The starting design was a nanobody of 125 residues directed at immunity protein 53 of a polymorphic toxin system from Streptosporangiaceae, or possibly one domain of that protein. It sat across a helix and a neighbouring strand-and-loop region of the target, an acidic surface that all three of its CDR loops approached.

Target sequence: MPVPPKQLKSLVEDEVDSHAYKHWPQLGEVTVRWRGSYGYLTGHWDDDEDDTGFPLARIEYLGSPEMWTFAIYQPSSDSYQESVLLNGRPVGTPNEALDCACTIHLAQTDDHTR

Starting nanobody: QVQLVESGGGLVQAGGSLRLSCAASGRTDSLRGYGWFRQAPGKEREFVAAIRRHSGRPYYADSVKGRFTISRDNAKNTVYLQMNSLKPEDTAVYYCAAGRLYIDGGEVKFTNTYWGQGTQVTVSS

Folding the sequences together gives this model.
């Protein structure tokens, strides 16, 4: 599998966090950790004092900046399950992956705000 | 509320070095980035450098890239600016900033921003 170039990694990090700022304001930051072709998206609560974060999704680079697979983080098994994006497609952009993951996980985090 | 206190400014000859520090105190858990801005007399405040609190990824203005290095120590809630190969054009009041860092249009931006009082840096020829 192709490995994303360093410049693309930096761009993805900036784009997903900026997208989260605009569309998911309950998240204070979204960060990406890289391993090979994989990027691991982690959300950080705006008021998270320990800065631990919450795993959101894994994306996999397919060789084009607009073509990434999507796997949703499953807390029950501490694993990632390959899935489709909100538009039903299995491949898309990192921001589309973020939207899908946040739609799923932020509904599950209602207890965090109690 | 967050308070930022800069230190390390001063007078230095061209070609010299200075290290600025900015210590954050108060409710720092919501901070996601730190930055340095500067304002020379008669000019608008301009971006110098920024760093993401969690990842440590730095950003630099073109005018300082390769000469300045931003770093942070999260345990101390402190950000640093190592300034090397200083030029008279670097003379300015340097301000620490902290808040929610994001990128818009290729530019570093902050929201919910706290500012320090500034520290004078003067580079003599």
């Amino acid at each position: 599998m192709p490995v994303p170039p360093k410049q693309l990694k930096s761009l993805v990090e900036d784009e997903v966090d900026s997208h989260a700022y605009k569309h998911w304001p309950q998240l204070g930051e979204v960060t990406v950790r890289w391993r090979g072709s994989y990027g691991y998206l982690t959300g950080h609560w705006d008021d998270d004092e320990d800065d631990t974060g919450f795993p959101l999704a894994r994306i996999e680079y397919l060789g084009s900046p607009e073509m990434w697979t999507f796997a949703i983080y499953q807390p029950s098994s501490d694993s990632y399950q390959e899935s489709v994006l909100l538009n039903g497609r299995p491949v898309g952009t990192p921001n589309e992956a973020l939207d899908c993951a946040c739609t799923i996980h932020l509904a599950q985090t209602d207890d965090h705000t109690r | 509320q967050v308070q930022l206190v800069e230190s390390g400014g001063g007078l230095v000859q061209a070609g010299g070095s200075l290290r600025l520090s900015c210590a954050a105190s108060g409710r720092t858990d919501s901070l996601r980035g730190y930055g340095w801005f500067r304002q020379a007399p008669g000019k608008e405040r301009e971006f110098v450098a920024a760093i993401r609190r969690h990842s440590g990824r730095p950003y630099y203005a073109d005018s300082v890239k390769g000469r300045f290095t931003i770093s942070r120590d999260n345990a101390k809630n402190t950000v640093y600016l190592q300034m090397n190969s200083l030029k008279p054009e670097d003379t300015a009041v340097y301000y620490c900033a902290a808040g929610r860092l994001y990128i818009d249009g290729g530019e570093v931006k902050f929201t919910n921003t706290y500012w320090g009082q500034g520290t004078q840096v003067t580079v003599s020829s």

Residues are numbered sequentially along each chain, without an antibody numbering scheme. All structures and binding outcomes described here were computed, and none was measured. Each variant was made from the best design so far, called the baseline, and compared with it.

The first variant, H54F, altered a CDR2 histidine that rested against Thr31 and His44 of the target. Once this substitution was in place, the binder was predicted to bind much more loosely, and no reliable pose emerged. Phenylalanine is larger than histidine and lacks its ring nitrogens, so the site may have needed a compact, polar ring.

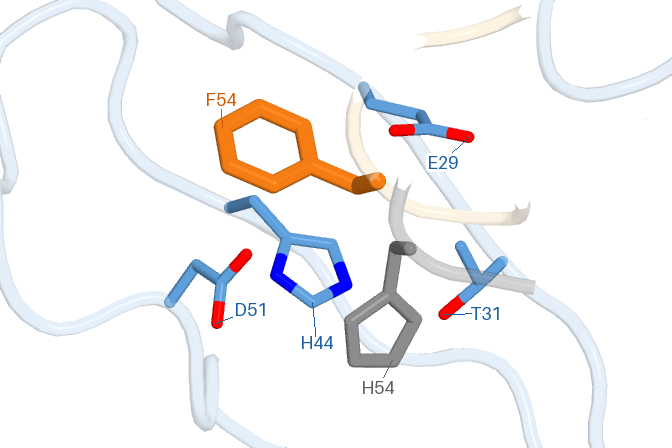
H54F beside target Glu29, Thr31, His44 and Asp51, with the old side chain in gray, the new one in orange and the target's residues in blue. Only one of the repeated predictions is pictured each time, with dashes for its possible hydrogen bonds; the text goes by what most predictions agree on, which may be fewer bonds.

R100L replaced a CDR3 arginine that formed a salt bridge with the target's Asp17, lay against Tyr21 and Gly28, and hydrogen-bonded to the Gly28 backbone. As a result, a great deal of predicted affinity was lost. The complex could not be modelled with confidence. Leucine offers a nonpolar surface, but it probably could not stand in for arginine's reach, charge and hydrogen bonds.

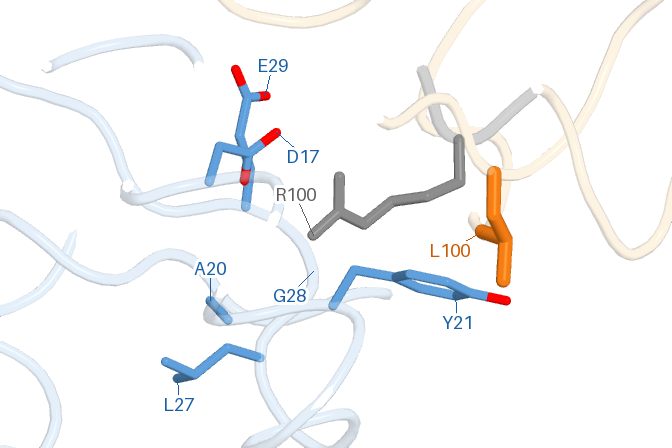
R100L with target Asp17, Tyr21, Gly28 and nearby residues.

R52L changed a CDR2 arginine that was salt-bridged to the target's Asp14, Asp17 and Glu29. The sequence containing it was predicted to bind far more loosely and had no dependable pose. A hydrocarbon side chain here would likely have left the surrounding carboxylates without a hydrogen-bond donor.

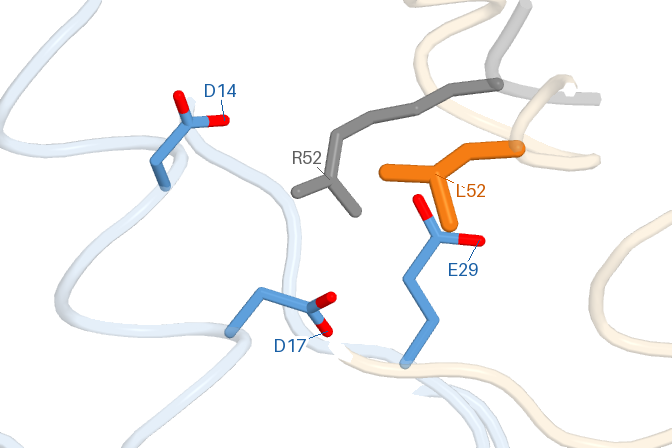
R52L among target Asp14, Asp17 and Glu29.

Y59F removed the hydroxyl from a CDR2 tyrosine that both hydrogen-bonded to the target's Asp14 and packed against it. Relative to the baseline, this sharply lowered the computed affinity, leaving the binder's placement uncertain. Since the ring was retained, the result pointed to the importance of the hydroxyl's bond with the aspartate.

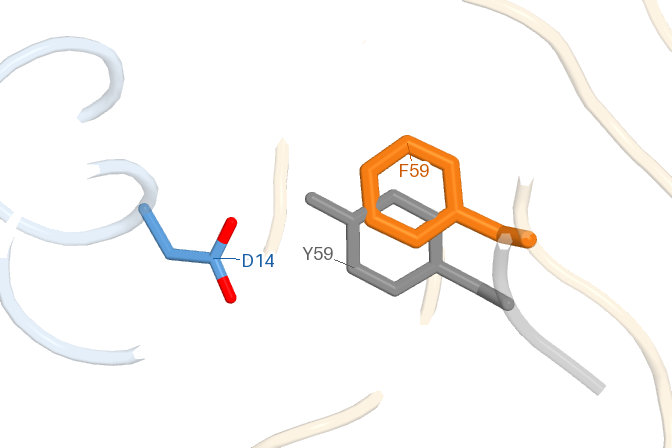
Y59F next to target Asp14.

L101R put a positive charge in place of a CDR3 leucine that only grazed the target's Asp17. Compared with the baseline, it produced much looser predicted binding and no convincing complex. So marginal a contact did not explain the loss, but an added cation was evidently not enough to suit this acidic surface.

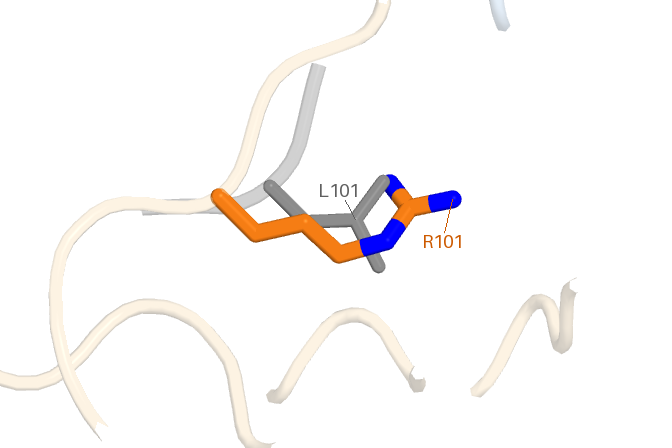
L101R, with no target residue close enough to be drawn.

Y59H exchanged the tyrosine bonded to the target's Asp14 for a smaller polar ring. With this change, the binder was expected to hold the target far more loosely, and its pose was unresolved. Histidine can donate a hydrogen bond, but its shorter, rigid side chain may have been unable to put a donor where the hydroxyl had been.

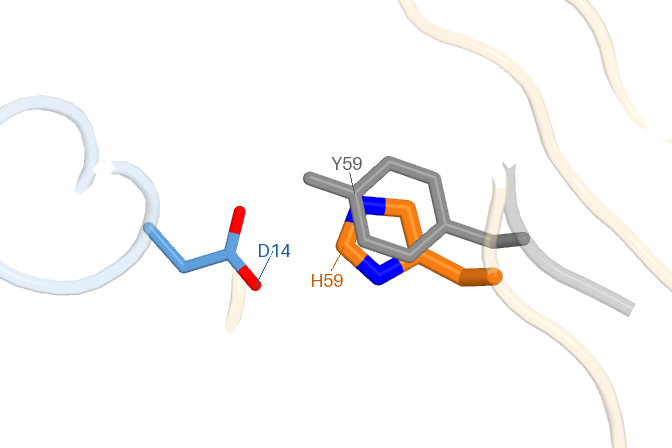
Y59H next to target Asp14.

H54Y introduced tyrosine at the histidine lying against the target's Thr31 and His44. Predicted affinity was lost as a result, though less severely than with phenylalanine. Again no trustworthy pose was found. The hydroxyl may have partly suited the polar surroundings, while the larger ring remained a poor fit.

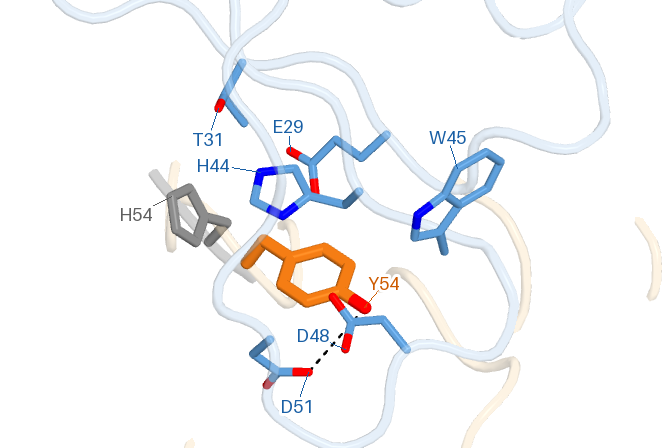
H54Y with target Glu29, Thr31, His44 and nearby residues.

L101M gave the leucine at the fringe of the target's Asp17 a flexible, still nonpolar replacement. This sequence bound much more loosely in the prediction and settled into no clear pose. Contacts again offered no explanation, although the branched leucine may have helped to shape CDR3 and position its neighbours.

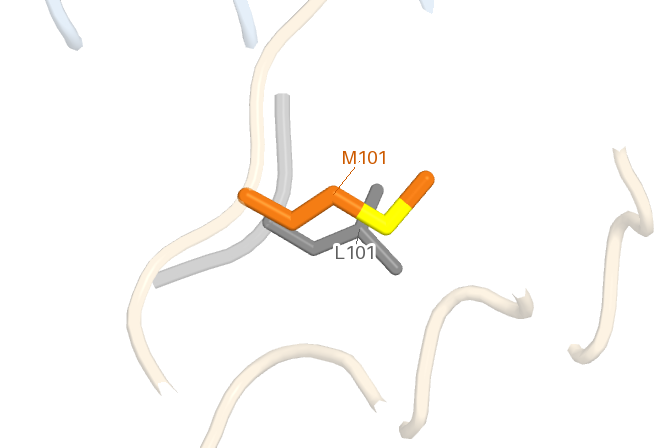
L101M, with no target residue near enough to be shown.

Y59L placed an aliphatic side chain where tyrosine had hydrogen-bonded to and leaned on the target's Asp14. Against the baseline, it greatly lowered the predicted affinity, and no reliable arrangement was obtained. Leucine supplied neither a donor nor a flat ring, which probably left the aspartate poorly matched.

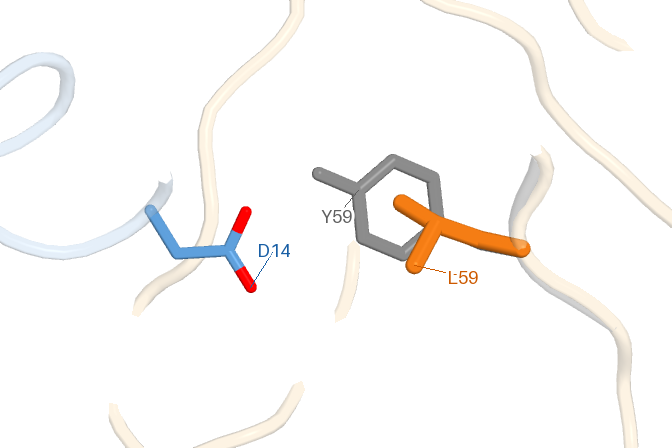
Y59L laid onto the earlier design's pose, beside target Asp14.

R57Q neutralized a CDR2 arginine that formed salt bridges with the target's Glu13 and Asp14, packed against Ser10 and hydrogen-bonded to its backbone. The substitution produced roughly equivalent predicted binding and was not carried forward. Gln57 merely brushed Ser10, and the binder's His54 lost its packing with Thr31 and His44. The arginine's salt bridges thus appeared to bring little net benefit, perhaps because solvent competed for these charges.

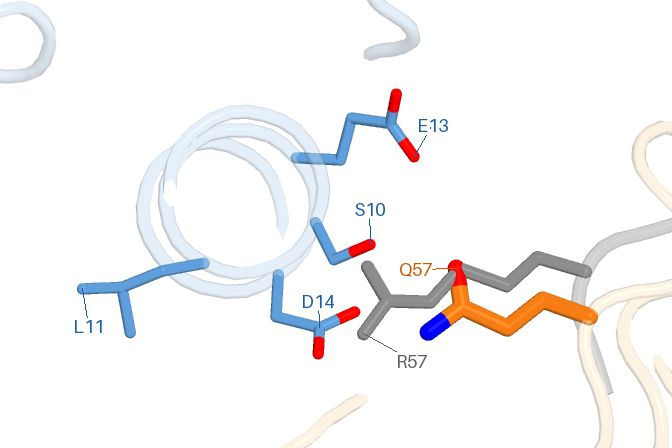
R57Q with target Ser10, Leu11, Glu13 and Asp14.

Y102R replaced a CDR3 tyrosine that lay against the target's Tyr21. Once it was introduced, the binder was predicted to bind far more loosely, with no well-defined pose. Loss of the packing between aromatic residues was a plausible cause, and the new charge may also have been unwelcome near the target's Lys22.

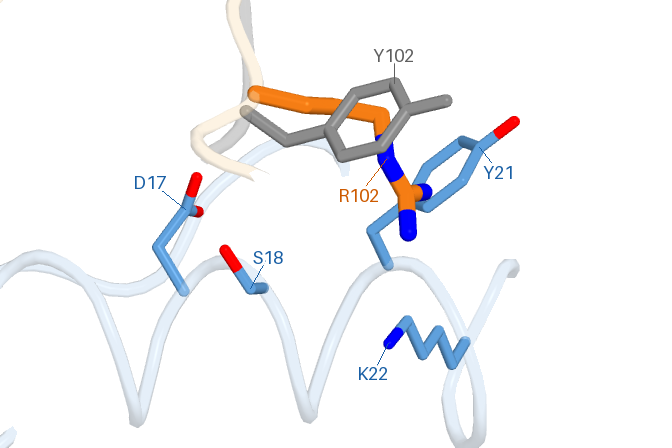
Y102R laid onto the earlier design's pose, with target Asp17, Ser18, Tyr21 and Lys22.

R32Y altered a CDR1 arginine that packed against the target's Gly28 and Glu29 and hydrogen-bonded to the backbone of Trp45. As a result, a great deal of predicted affinity was gained, and this variant became the baseline. Tyr32 packed against Gly28 and Trp45 and hydrogen-bonded to both the backbone and the side chain of Asp46. A rigid ring with a polar tip probably matched this site better than a flexible cation, which had formed no salt bridge there.

CDR2 adjusted as well. The binder's His54 left Thr31 for packing and a backbone hydrogen bond with Glu29, Arg52 traded its salt bridge with Glu29 for packing, and Arg57 lost its bond to the Ser10 backbone.

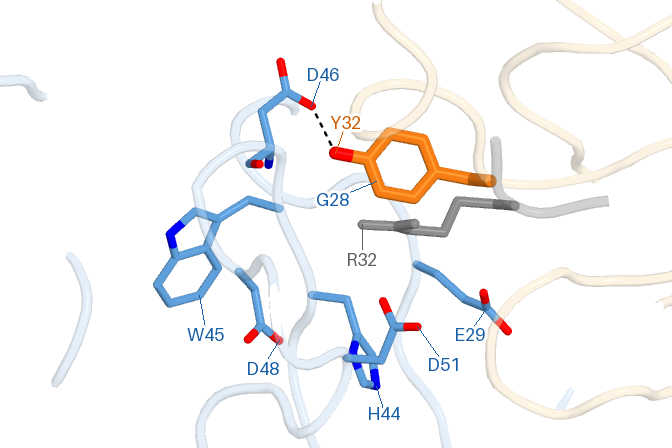
R32Y with target Gly28, Glu29, Trp45, Asp46 and nearby residues.

I103V, made on the R32Y background, shortened a CDR3 isoleucine that packed against the target's Asp14 and hydrogen-bonded through its backbone to Ser18. The new sequence was predicted to bind more tightly and took over as the baseline. Valine kept the same contacts, so they did not account for the gain. The smaller branched side chain may simply have fitted more comfortably against the helix.

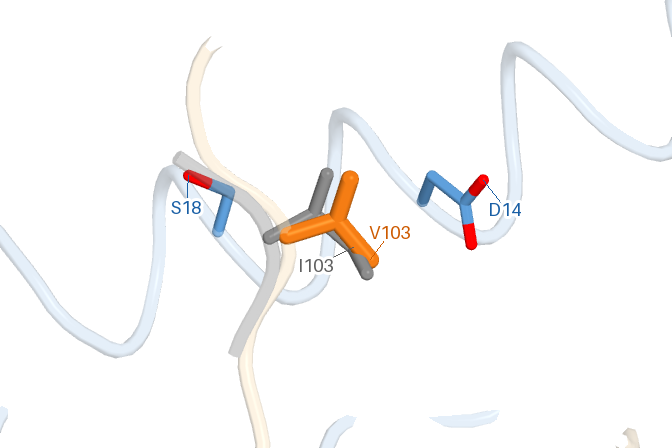
I103V with target Asp14 and Ser18.

V103G removed that side chain altogether, at the position still touching the target's Asp14 and Ser18. Relative to the baseline, now carrying R32Y and I103V, it lowered the computed affinity steeply. The backbone bond to Ser18 survived, but neither position 103 nor the binder's Tyr59 packed against Asp14 any longer. A small branched side chain was probably needed to fill this space and restrain the loop.

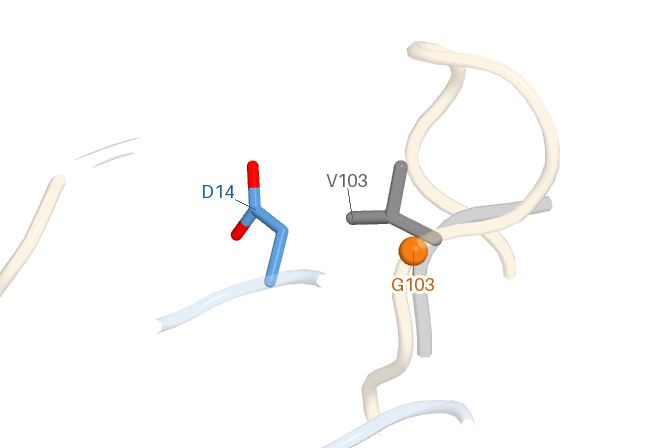
V103G next to target Asp14.

Y59Q offered a flexible amide in place of the tyrosine that bonded to and packed against the target's Asp14. It produced looser predicted binding than the baseline. Gln59 preserved the hydrogen bond but not the packing. Elsewhere, the binder's Arg52 stopped packing against Asp17 and Arg57 lost a hydrogen bond to Ser10, while Tyr102 gained contact with Ser18. Taken together, the substitutions at position 59 suggested that both a well-placed donor and the ring mattered.

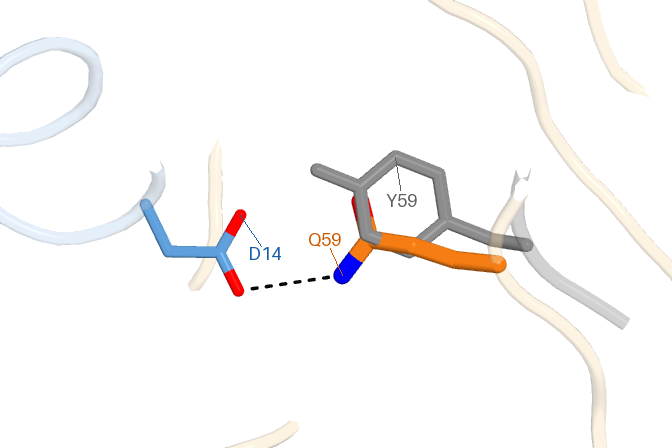
Y59Q next to target Asp14.

R52Y replaced the arginine that, in this baseline, formed salt bridges with the target's Asp14 and Asp17 and packed against Asp17 and Glu29. With tyrosine installed, the binder was expected to bind about as before, and the baseline stood. Tyr52 hydrogen-bonded to Asp17 and kept the packing. The binder's Arg57 shifted contact from Ser10 toward Glu13, Tyr102 met Ser18, and Asp104 regained a salt bridge with Lys22 seen in the starting design. A neutral donor apparently sufficed at position 52.

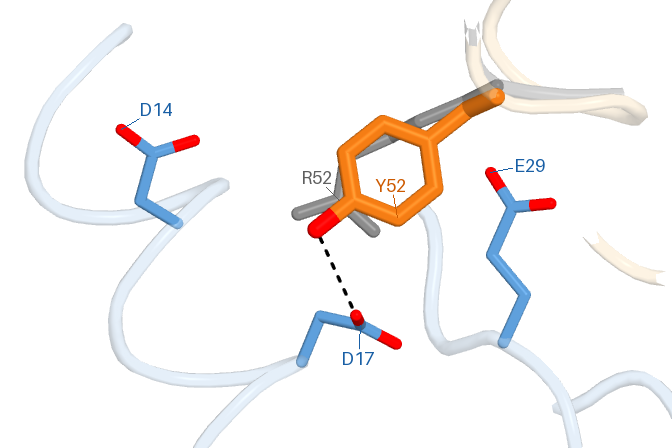
R52Y among target Asp14, Asp17 and Glu29.

R100G stripped away the arginine side chain that paired with the target's Asp17, lay against Tyr21 and Gly28, and now hydrogen-bonded to the backbones of Asp17 and Gly28. Much of the predicted affinity was lost, and the binder could not be placed reliably. As with leucine, the likely cause was the removal of a side chain that linked the target's helix to the adjacent strand.

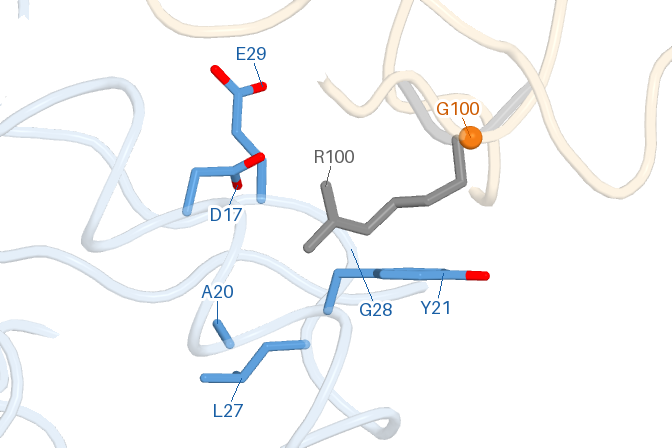
R100G laid onto the earlier design's pose, with target Asp17, Tyr21, Gly28 and nearby residues.

R52Q put a neutral amide at the arginine bridging the target's Asp14 and Asp17 and touching Glu29. This sequence bound with essentially unchanged tightness in the prediction and was not retained. Gln52 hydrogen-bonded to Asp17 and packed against Glu29. Arginine, tyrosine and glutamine could all donate to Asp17, whereas leucine could not, so hydrogen bonding seemed to matter more than charge. Leucine had, however, been tried on an earlier baseline.

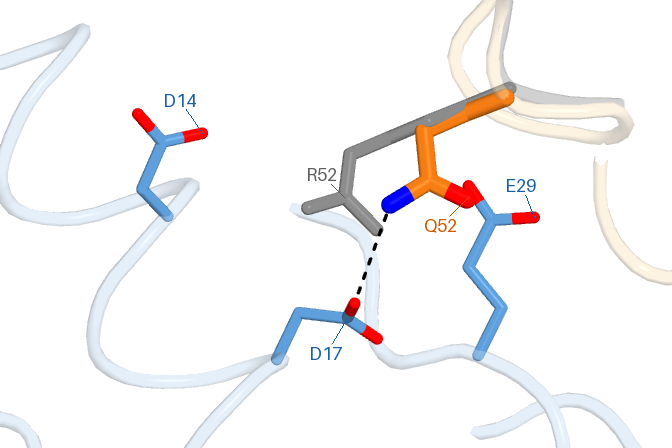
R52Q among target Asp14, Asp17 and Glu29.

R57K substituted lysine for the arginine that was salt-bridged to the target's Glu13 and Asp14 and, in this baseline, packed against Ser10 and hydrogen-bonded to its side chain and backbone. It raised the predicted affinity and became the new baseline. Lys57 kept the salt bridges and hydrogen bonds but not the packing, and the binder's Asp104 recovered its salt bridge with Lys22. Because glutamine had roughly matched arginine, charge alone was an unlikely explanation. Lysine's compact ammonium group may have made the same polar contacts with less crowding.

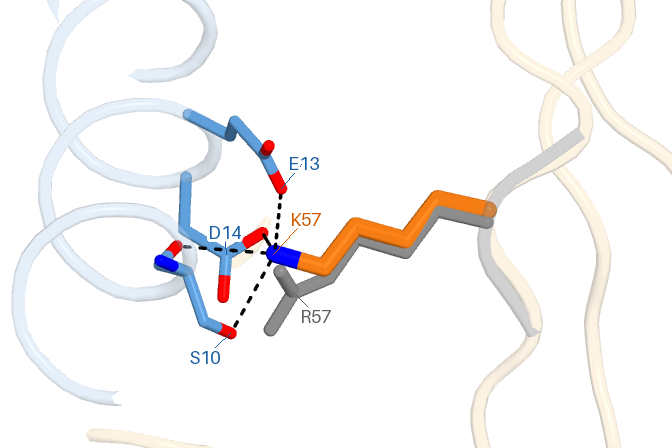
R57K with target Ser10, Glu13 and Asp14.

The best design overall combined R32Y, I103V and R57K. It was predicted to bind much more tightly than the starting design, and its interface was modelled with confidence.

Final nanobody: QVQLVESGGGLVQAGGSLRLSCAASGRTDSLYGYGWFRQAPGKEREFVAAIRRHSGKPYYADSVKGRFTISRDNAKNTVYLQMNSLKPEDTAVYYCAAGRLYVDGGEVKFTNTYWGQGTQVTVSS

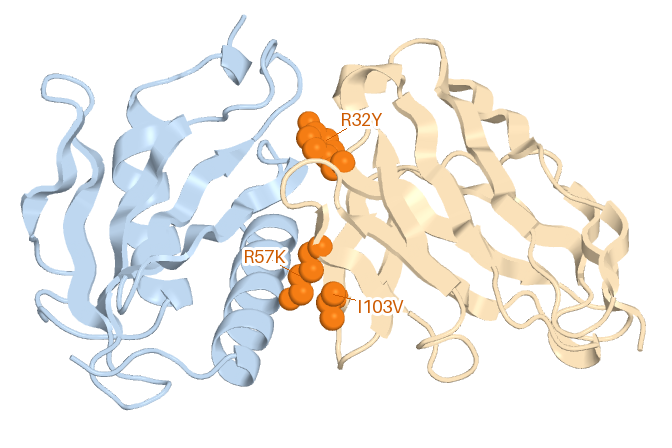
The whole final complex, with the target in pale blue, the binder in pale orange and the side chains that differ from the start as orange spheres.

Along the target's helix, the predictions favored the binder's Arg100 reaching from Asp17 and Tyr21 to the backbone around Gly28, Tyr59 giving both hydroxyl and ring to Asp14, and Tyr102 resting on Tyr21. They preferred a small branched valine at 103, lysine at 57 facing Ser10, Glu13 and Asp14, and a donor to Asp17 at 52, whether charged or neutral. On the strand-and-loop side, they favored tyrosine at 32 against the target's Gly28, Trp45 and Asp46, and a compact histidine at 54 near Glu29 and His44. Leu101 was best kept despite its minimal contact.

The predictions argued against purely nonpolar replacements at binder positions 52, 54, 59 and 100, a larger ring at 54, glycine at 100 or 103, and arginine at 101 or 102. Acidic as this target was, they rewarded well-placed hydrogen bonds and close fit more consistently than positive charge.